The target is POP8, a protein subunit of ribonucleases P and MRP from Saccharomycetaceae.

Target sequence: MGKKTFREWQYFKLSITSFDQDVDDAHAIDQMTWRQWLNNALKRSYGIFGEGVEYSFLHVDDKLAYIRVNHADKDTFSSSISTYISTDELVGSPLTVSILQESSSLRLLEVTDDDRLWLKKVMEEEEQDCKCI

Starting nanobody, numbered sequentially: EVQLVESGGGLVQAGGSLRLSCAASGFTGEIVLMTWYRQAPGKEREWVAAINKGGFTAYADSVKGRFTISRDNSKNTVYLQMNSLKPEDTAVYYCNVAEIVNTEYVEHYWGQGTQVTVSS

Predicted starting complex, target first:
Amino acid sequence: MGKKTFREWQYFKLSITSFDQDVDDAHAIDQMTWRQWLNNALKRSYGIFGEGVEYSFLHVDDKLAYIRVNHADKDTFSSSISTYISTDELVGSPLTVSILQESSSLRLLEVTDDDRLWLKKVMEEEEQDCKCI
Amino acid sequence: EVQLVESGGGLVQAGGSLRLSCAASGFTGEIVLMTWYRQAPGKEREWVAAINKGGFTAYADSVKGRFTISRDNSKNTVYLQMNSLKPEDTAVYYCNVAEIVNTEYVEHYWGQGTQVTVSS
Repeated sequence: MGKKTFREWQYFKLSITSFDQDVDDAHAIDQMTWRQWLNNALKRSYGIFGEGVEYSFLHVDDKLAYIRVNHADKDTFSSSISTYISTDELVGSPLTVSILQESSSLRLLEVTDDDRLWLKKVMEEEEQDCKCI
Repeated sequence: EVQLVESGGGLVQAGGSLRLSCAASGFTGEIVLMTWYRQAPGKEREWVAAINKGGFTAYADSVKGRFTISRDNSKNTVYLQMNSLKPEDTAVYYCNVAEIVNTEYVEHYWGQGTQVTVSS
């Protein structure tokens, strides 16, 4: 009996942007800052429902983040980040996040040369983890 | 090749109003953030108001309720409406544009600035 368990995912390539060159001169925006920004955007837009959206970081590098979300939550996630801007509370300047790419297939995401190695590792790990989920 | 041209500065009495404009041209990527910044003599440059690609705005506390940032997408122009001006608002005002290049990294571009002087 061929039983398949599917986790339907949506993948996002995001960039984070500041007007302050000092933020750009610092190294990458760390994952905690990304998480706080995203959580604030979801809560601002959808309150309790936004707080219930689960997302995972696949990779964070420099000003980019690659994120996996349940496919059912993709519109809530994308609209929340598209309609939000922080002020200076996170890094001392305004931050906004742009969706560079959105796809139901991880292989279709455009990655930088530096990101290709981690992408292969994540794809291998998801293939192995498919049996456990 | 990106050019930012500010205009609209000048001398105004306290309580008055000015409208600044910043026209952006020559960019090849996506503009994701436009910001007004100011610098008074002897002080560090500080952000004042910002508007993102989706039209959502942020303001520094010192200007909330007095300044309004807006944009005209058809002209790639951002505006700063400054009302109830105070002598403390005297500064050179700069436009900053953040552009995503090749879907990979952000570059910032600055205008040359426009002087705003508020006299008592």

All structures and binding effects described here are computed, and none has been measured.

Incorporating L33I+F56L is predicted to reduce affinity. In the starting nanobody, L33 in CDR1 rests against target F19 and T96, and F56 in CDR2 covers target T83 and I85. The new design cannot be placed reliably, so its contacts cannot show which swap is responsible. The starting design remains the incumbent.

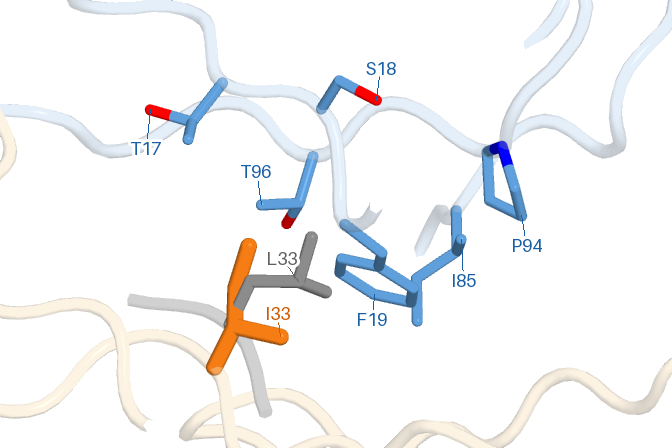
L33I near target F19 and T96, with the old side chain gray, the new one orange and target residues blue. In every panel, a dashed line is a polar contact in that particular model; the text goes by what most predictions agree on, which may be fewer bonds.

In the presence of T35P+N52D, predicted binding appears greatly diminished. Binder T35 only grazes target F19, but binder N52 hydrogen-bonds to target T96 and the Y84 backbone. No dependable pose emerges. Proline may disrupt the binder's strand, and aspartate lacks asparagine's side-chain hydrogen-bond donor.

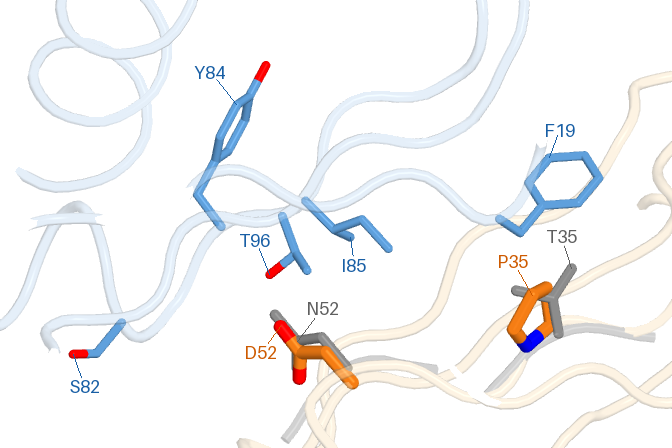
T35P+N52D laid onto the incumbent's pose, with target F19, Y84, I85 and T96.

Per the model, T35Y+A50P probably lowers affinity. Both binder positions gain contact: Y35 meets target F19 and hydrogen-bonds to its backbone, while P50 touches target F19, I85 and P94. Binder A58, however, loses target I85. Crowding or strain from proline may outweigh the gains.

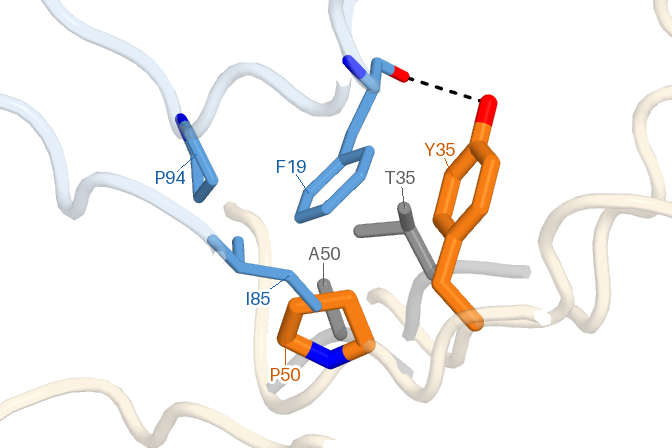
T35Y+A50P with target F19, I85 and P94.

On this prediction, F56T+Y105G would make binding stronger. Binder T56 keeps the packing against target T83 and I85 and adds a hydrogen bond to the T83 backbone, which a phenyl ring cannot offer. In CDR3, Y105 has no lasting contact and G105 merely brushes target L100. Binder T103 gains target E110, while binder N52 loses its bond to target Y84. The new hydroxyl or a freer loop may help, and both swaps carry forward.

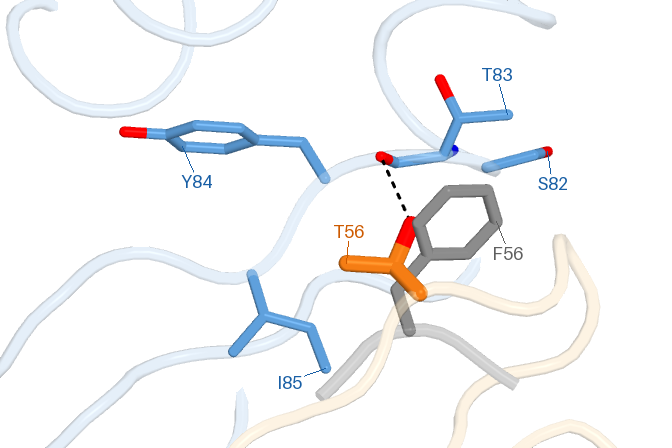
F56T with target S82, T83, Y84 and I85.

The I100Q+V106I design is a worse predicted binder than the incumbent. Binder Q100 still meets target L100, and binder I106 reaches target T17, but the nanobody shifts. Despite gains elsewhere, binder T103 loses its packing against target Q101 and its hydrogen bond to E110. A polar amide may also suit the target's leucine less well than isoleucine does.

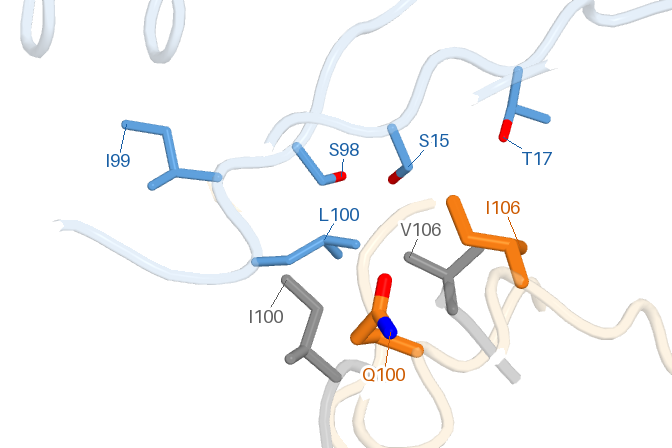
I100Q+V106I with target T17, S98 and L100.

N52L+T56I versus the incumbent is a tie in predicted binding. Binder L52 trades a hydrogen bond to the target S82 backbone for broader packing across T83, I85 and T96. Binder I56 still touches target T83 and I85 but cannot bond to the backbone. A gain at 52 may cancel a loss at 56, and the incumbent stays.

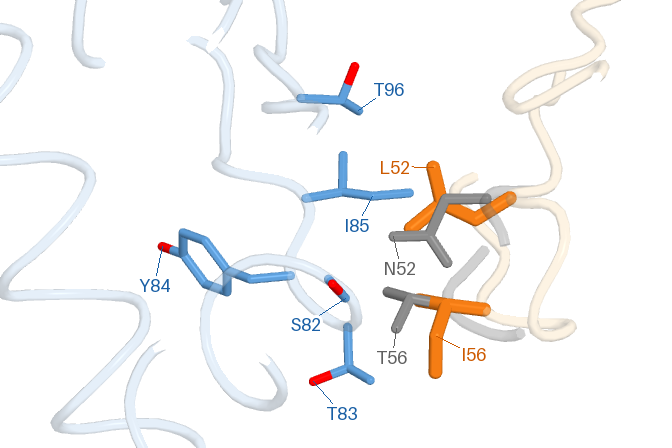
N52L+T56I with target S82, T83, I85 and T96.

Incorporating A50Y+T57A is expected to reduce affinity sharply. Binder A50 sits against target F19, whereas binder T57 hardly reaches target I85. The design has no trustworthy pose, plausibly because tyrosine overfills the space beside F19, though T57A could contribute.

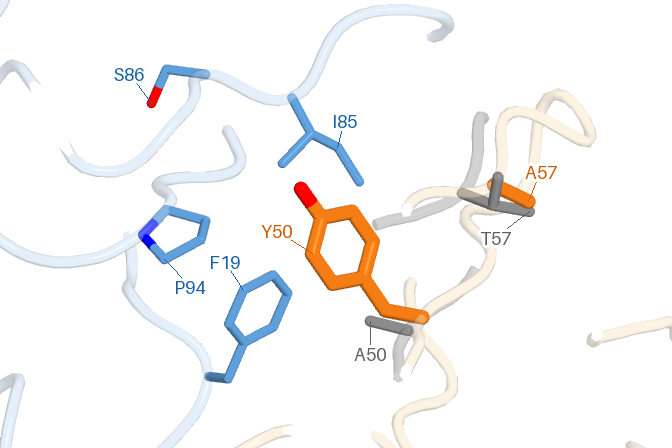
A50Y+T57A with target F19, I85 and P94.

With N52Y+T103Q present, modelled binding appears much diminished. In the incumbent, N52 engages target S82 and I85, and T103 engages target K13, Q101 and E110. The model finds no convincing placement, suggesting that at least one site cannot take the larger side chain.

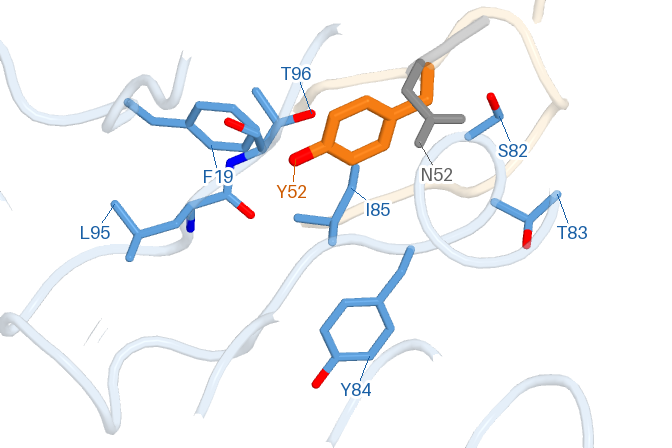
N52Y laid onto the incumbent's pose, with target S82, T83, I85 and T96.

Per the model, I100F+E104M probably leaves affinity about the same. Binder F100 extends its contact from target L100 to S15 and L64, while binder position 104 goes from marginal contact to nothing steady. The pose moves, and binder T56 and T103 lose their hydrogen bonds to target T83 and K13. These losses may offset the wider packing, and neither swap is kept.

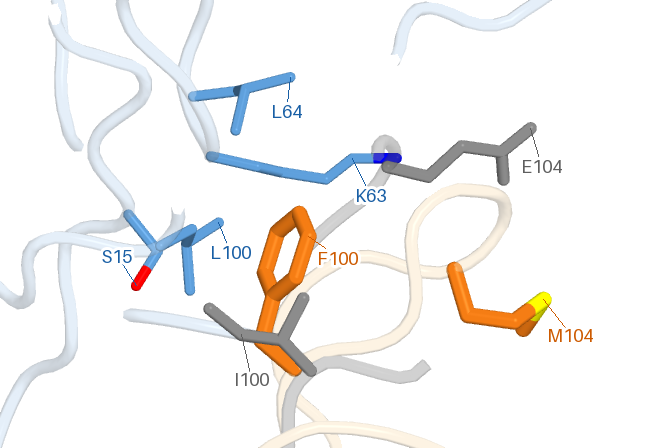
I100F+E104M with target S15, L64 and L100, the old binder laid onto the new pose.

On this prediction, V106L+H108K would strengthen binding. Both old CDR3 residues only skim the target. Binder L106 now packs against target T17, and binder K108 hydrogen-bonds to T17 and forms a salt bridge with target D24. Longer reach and a complementary charge are likely reasons, and this design becomes the incumbent.

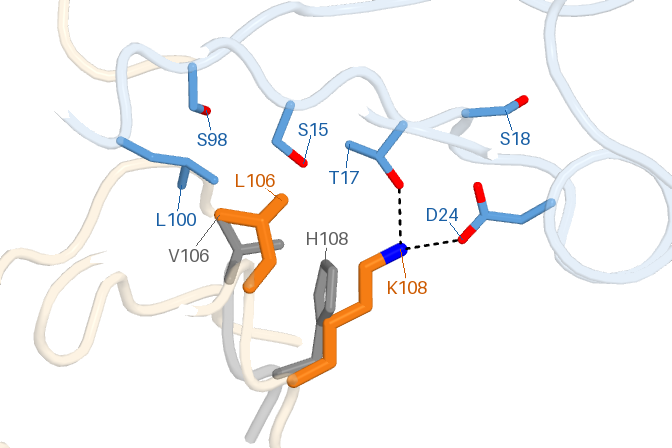
V106L+H108K with target T17, S18 and D24.

The N52L+T103S design is a better predicted binder than the incumbent. Binder L52 gives up hydrogen bonds to the target backbone at S82 and Y84 to lie across T83, I85 and T96, whose methyl groups suit leucine. Binder S103 keeps the backbone hydrogen bond to target K13 and bonds to target E110, where T103 was packing. Binder L33 loses target T96. Either swap could supply the gain, and both carry forward.

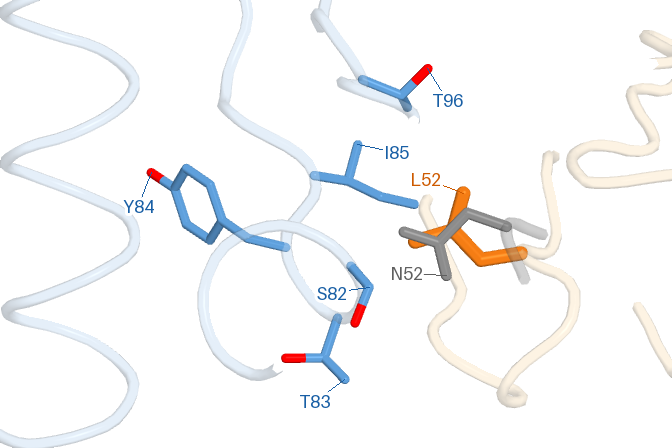
N52L with target S82, T83, Y84, I85 and T96.

A58G+I100L versus the incumbent gives the predicted advantage to the incumbent. Without its methyl group, binder position 58 nearly loses target I85. The binder's new leucine at 100 still meets target L100, so the lost methyl is the more visible explanation, though it is not isolated.

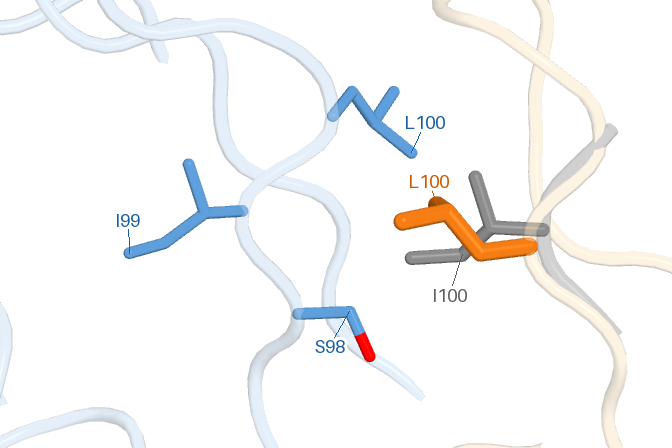
Binder I100L with target S98, I99 and L100.

Incorporating T56D+S103E is predicted to reduce affinity. Binder D56 gains a salt bridge with target R44 but loses the T83 backbone bond and the I85 contact. Binder E103 replaces a hydrogen bond to target E110 with a nearby like charge. The salt bridge apparently cannot cover these costs.

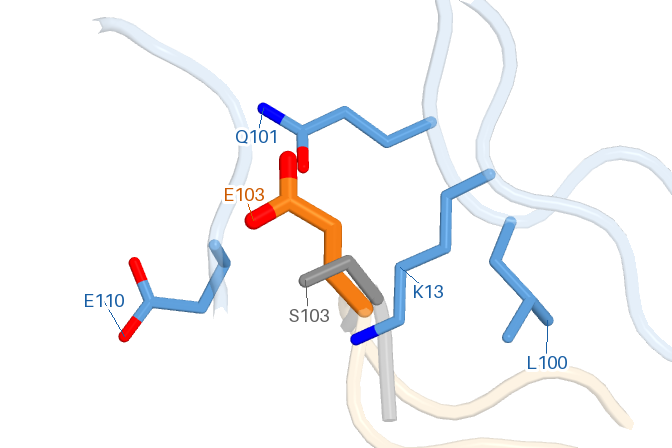
S103E with target K13, L100, Q101 and E110.

In the presence of G105A+L106F, computed binding appears diminished. Binder A105 remains marginal, while binder F106 spreads from target T17 to S15 and I16, and binder E44 no longer sits close to the like charge of target D22. These contacts do not explain the decline. The loop may need glycine's flexibility or leucine's smaller size.

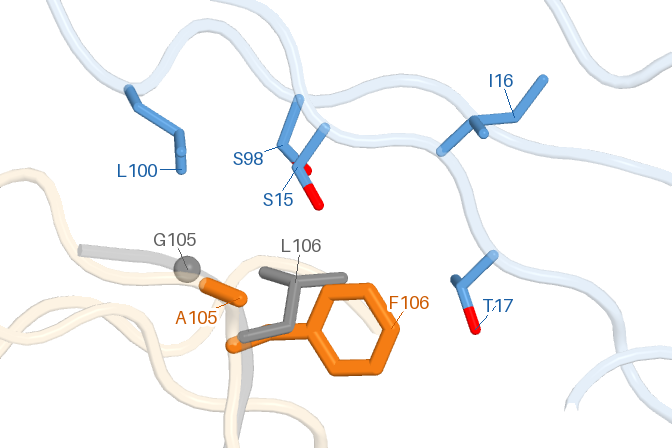
G105A+L106F with target S15, I16, T17 and L100.

Per the model, T56L+S103A probably lowers affinity. Binder L56 touches target Y84 and I85, and binder A103 touches target Q101 and E110, but removing the hydroxyls removes the hydrogen bonds to T83 and E110. Binder L52 also loses target T83. Nonpolar contact seems a poor substitute here.

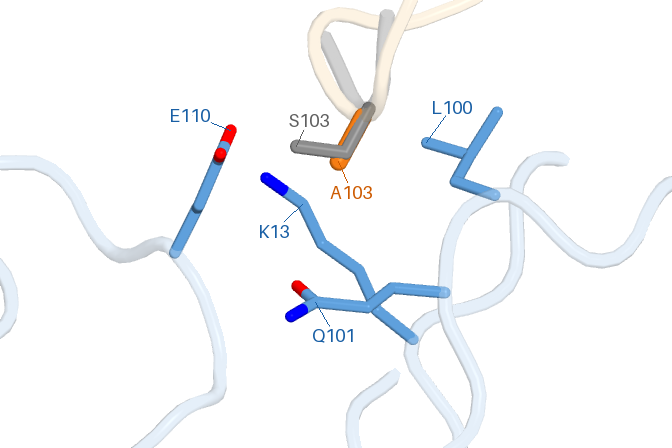
S103A with target K13, L100, Q101 and E110.

On this prediction, L33I+T56N would make binding weaker. Binder I33 only grazes target F19, where leucine packs. Binder N56 retains the bond to the target T83 backbone but loses I85, and binder L52 loses T83. The hydrogen bond may be insufficient without the surrounding packing.

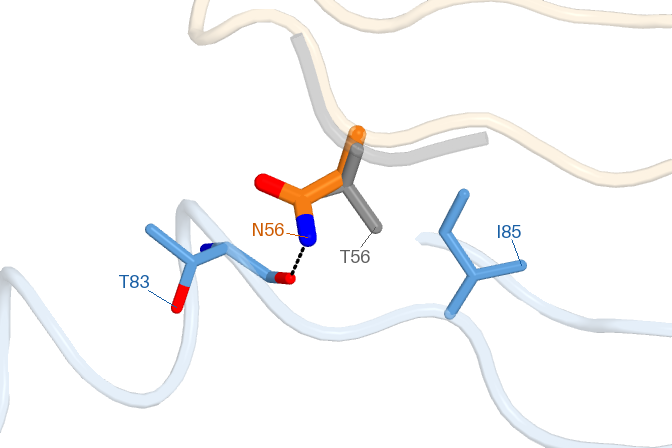
T56N with target T83 and I85.

The L52N+T56L design is a far worse predicted binder than the incumbent. Binder N52 regains the target S82 backbone bond but gives up packing against T83 and T96. Binder L56 covers target T83, Y84 and I85 without a hydrogen bond, and binder K108 loses its packing against target T17 and its bond to the S18 backbone. Alongside the earlier N52L+T56I tie, this suggests that L52 and T56 both contribute.

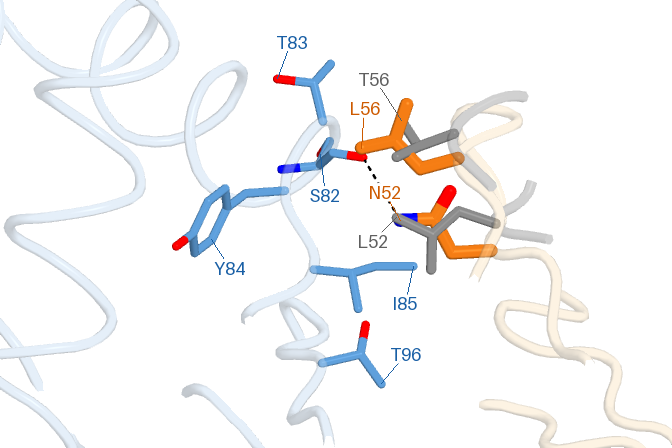
L52N+T56L with target S82, T83, Y84, I85 and T96.

The best design carries N52L+F56T+T103S+Y105G+V106L+H108K. It is predicted to bind far better than the start, with a confidently modelled interface.

Final sequence: EVQLVESGGGLVQAGGSLRLSCAASGFTGEIVLMTWYRQAPGKEREWVAAILKGGTTAYADSVKGRFTISRDNSKNTVYLQMNSLKPEDTAVYYCNVAEIVNSEGLEKYWGQGTQVTVSS

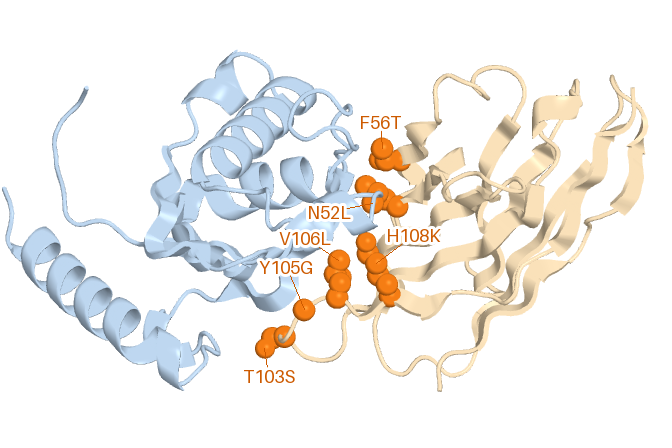
The final complex, with the target pale blue, the binder pale orange and side chains that differ from the start as orange spheres.

The predictions favor compact packing around target F19 and I85. Binder L33, Y37, W47 and A50 surround F19, with Y37 also bonding to its backbone, and binder A58 supplies a methyl against I85. Near target T83, the preferred pair is leucine at binder 52 and threonine at 56, which combines packing with a hydrogen bond to the target backbone.

In CDR3, they favor isoleucine at 100 against target L100, a small hydroxyl at 103 for target E110, glycine at 105, leucine at 106 against target T17, and lysine at 108 for target D24.

They disfavor designs with tyrosine at binder 50 or 52, proline at 35 or 50, isoleucine at 33, or an acid facing target E110. Because every swap comes paired with another, these preferences are inferences, and added contact alone does not reliably improve predicted binding.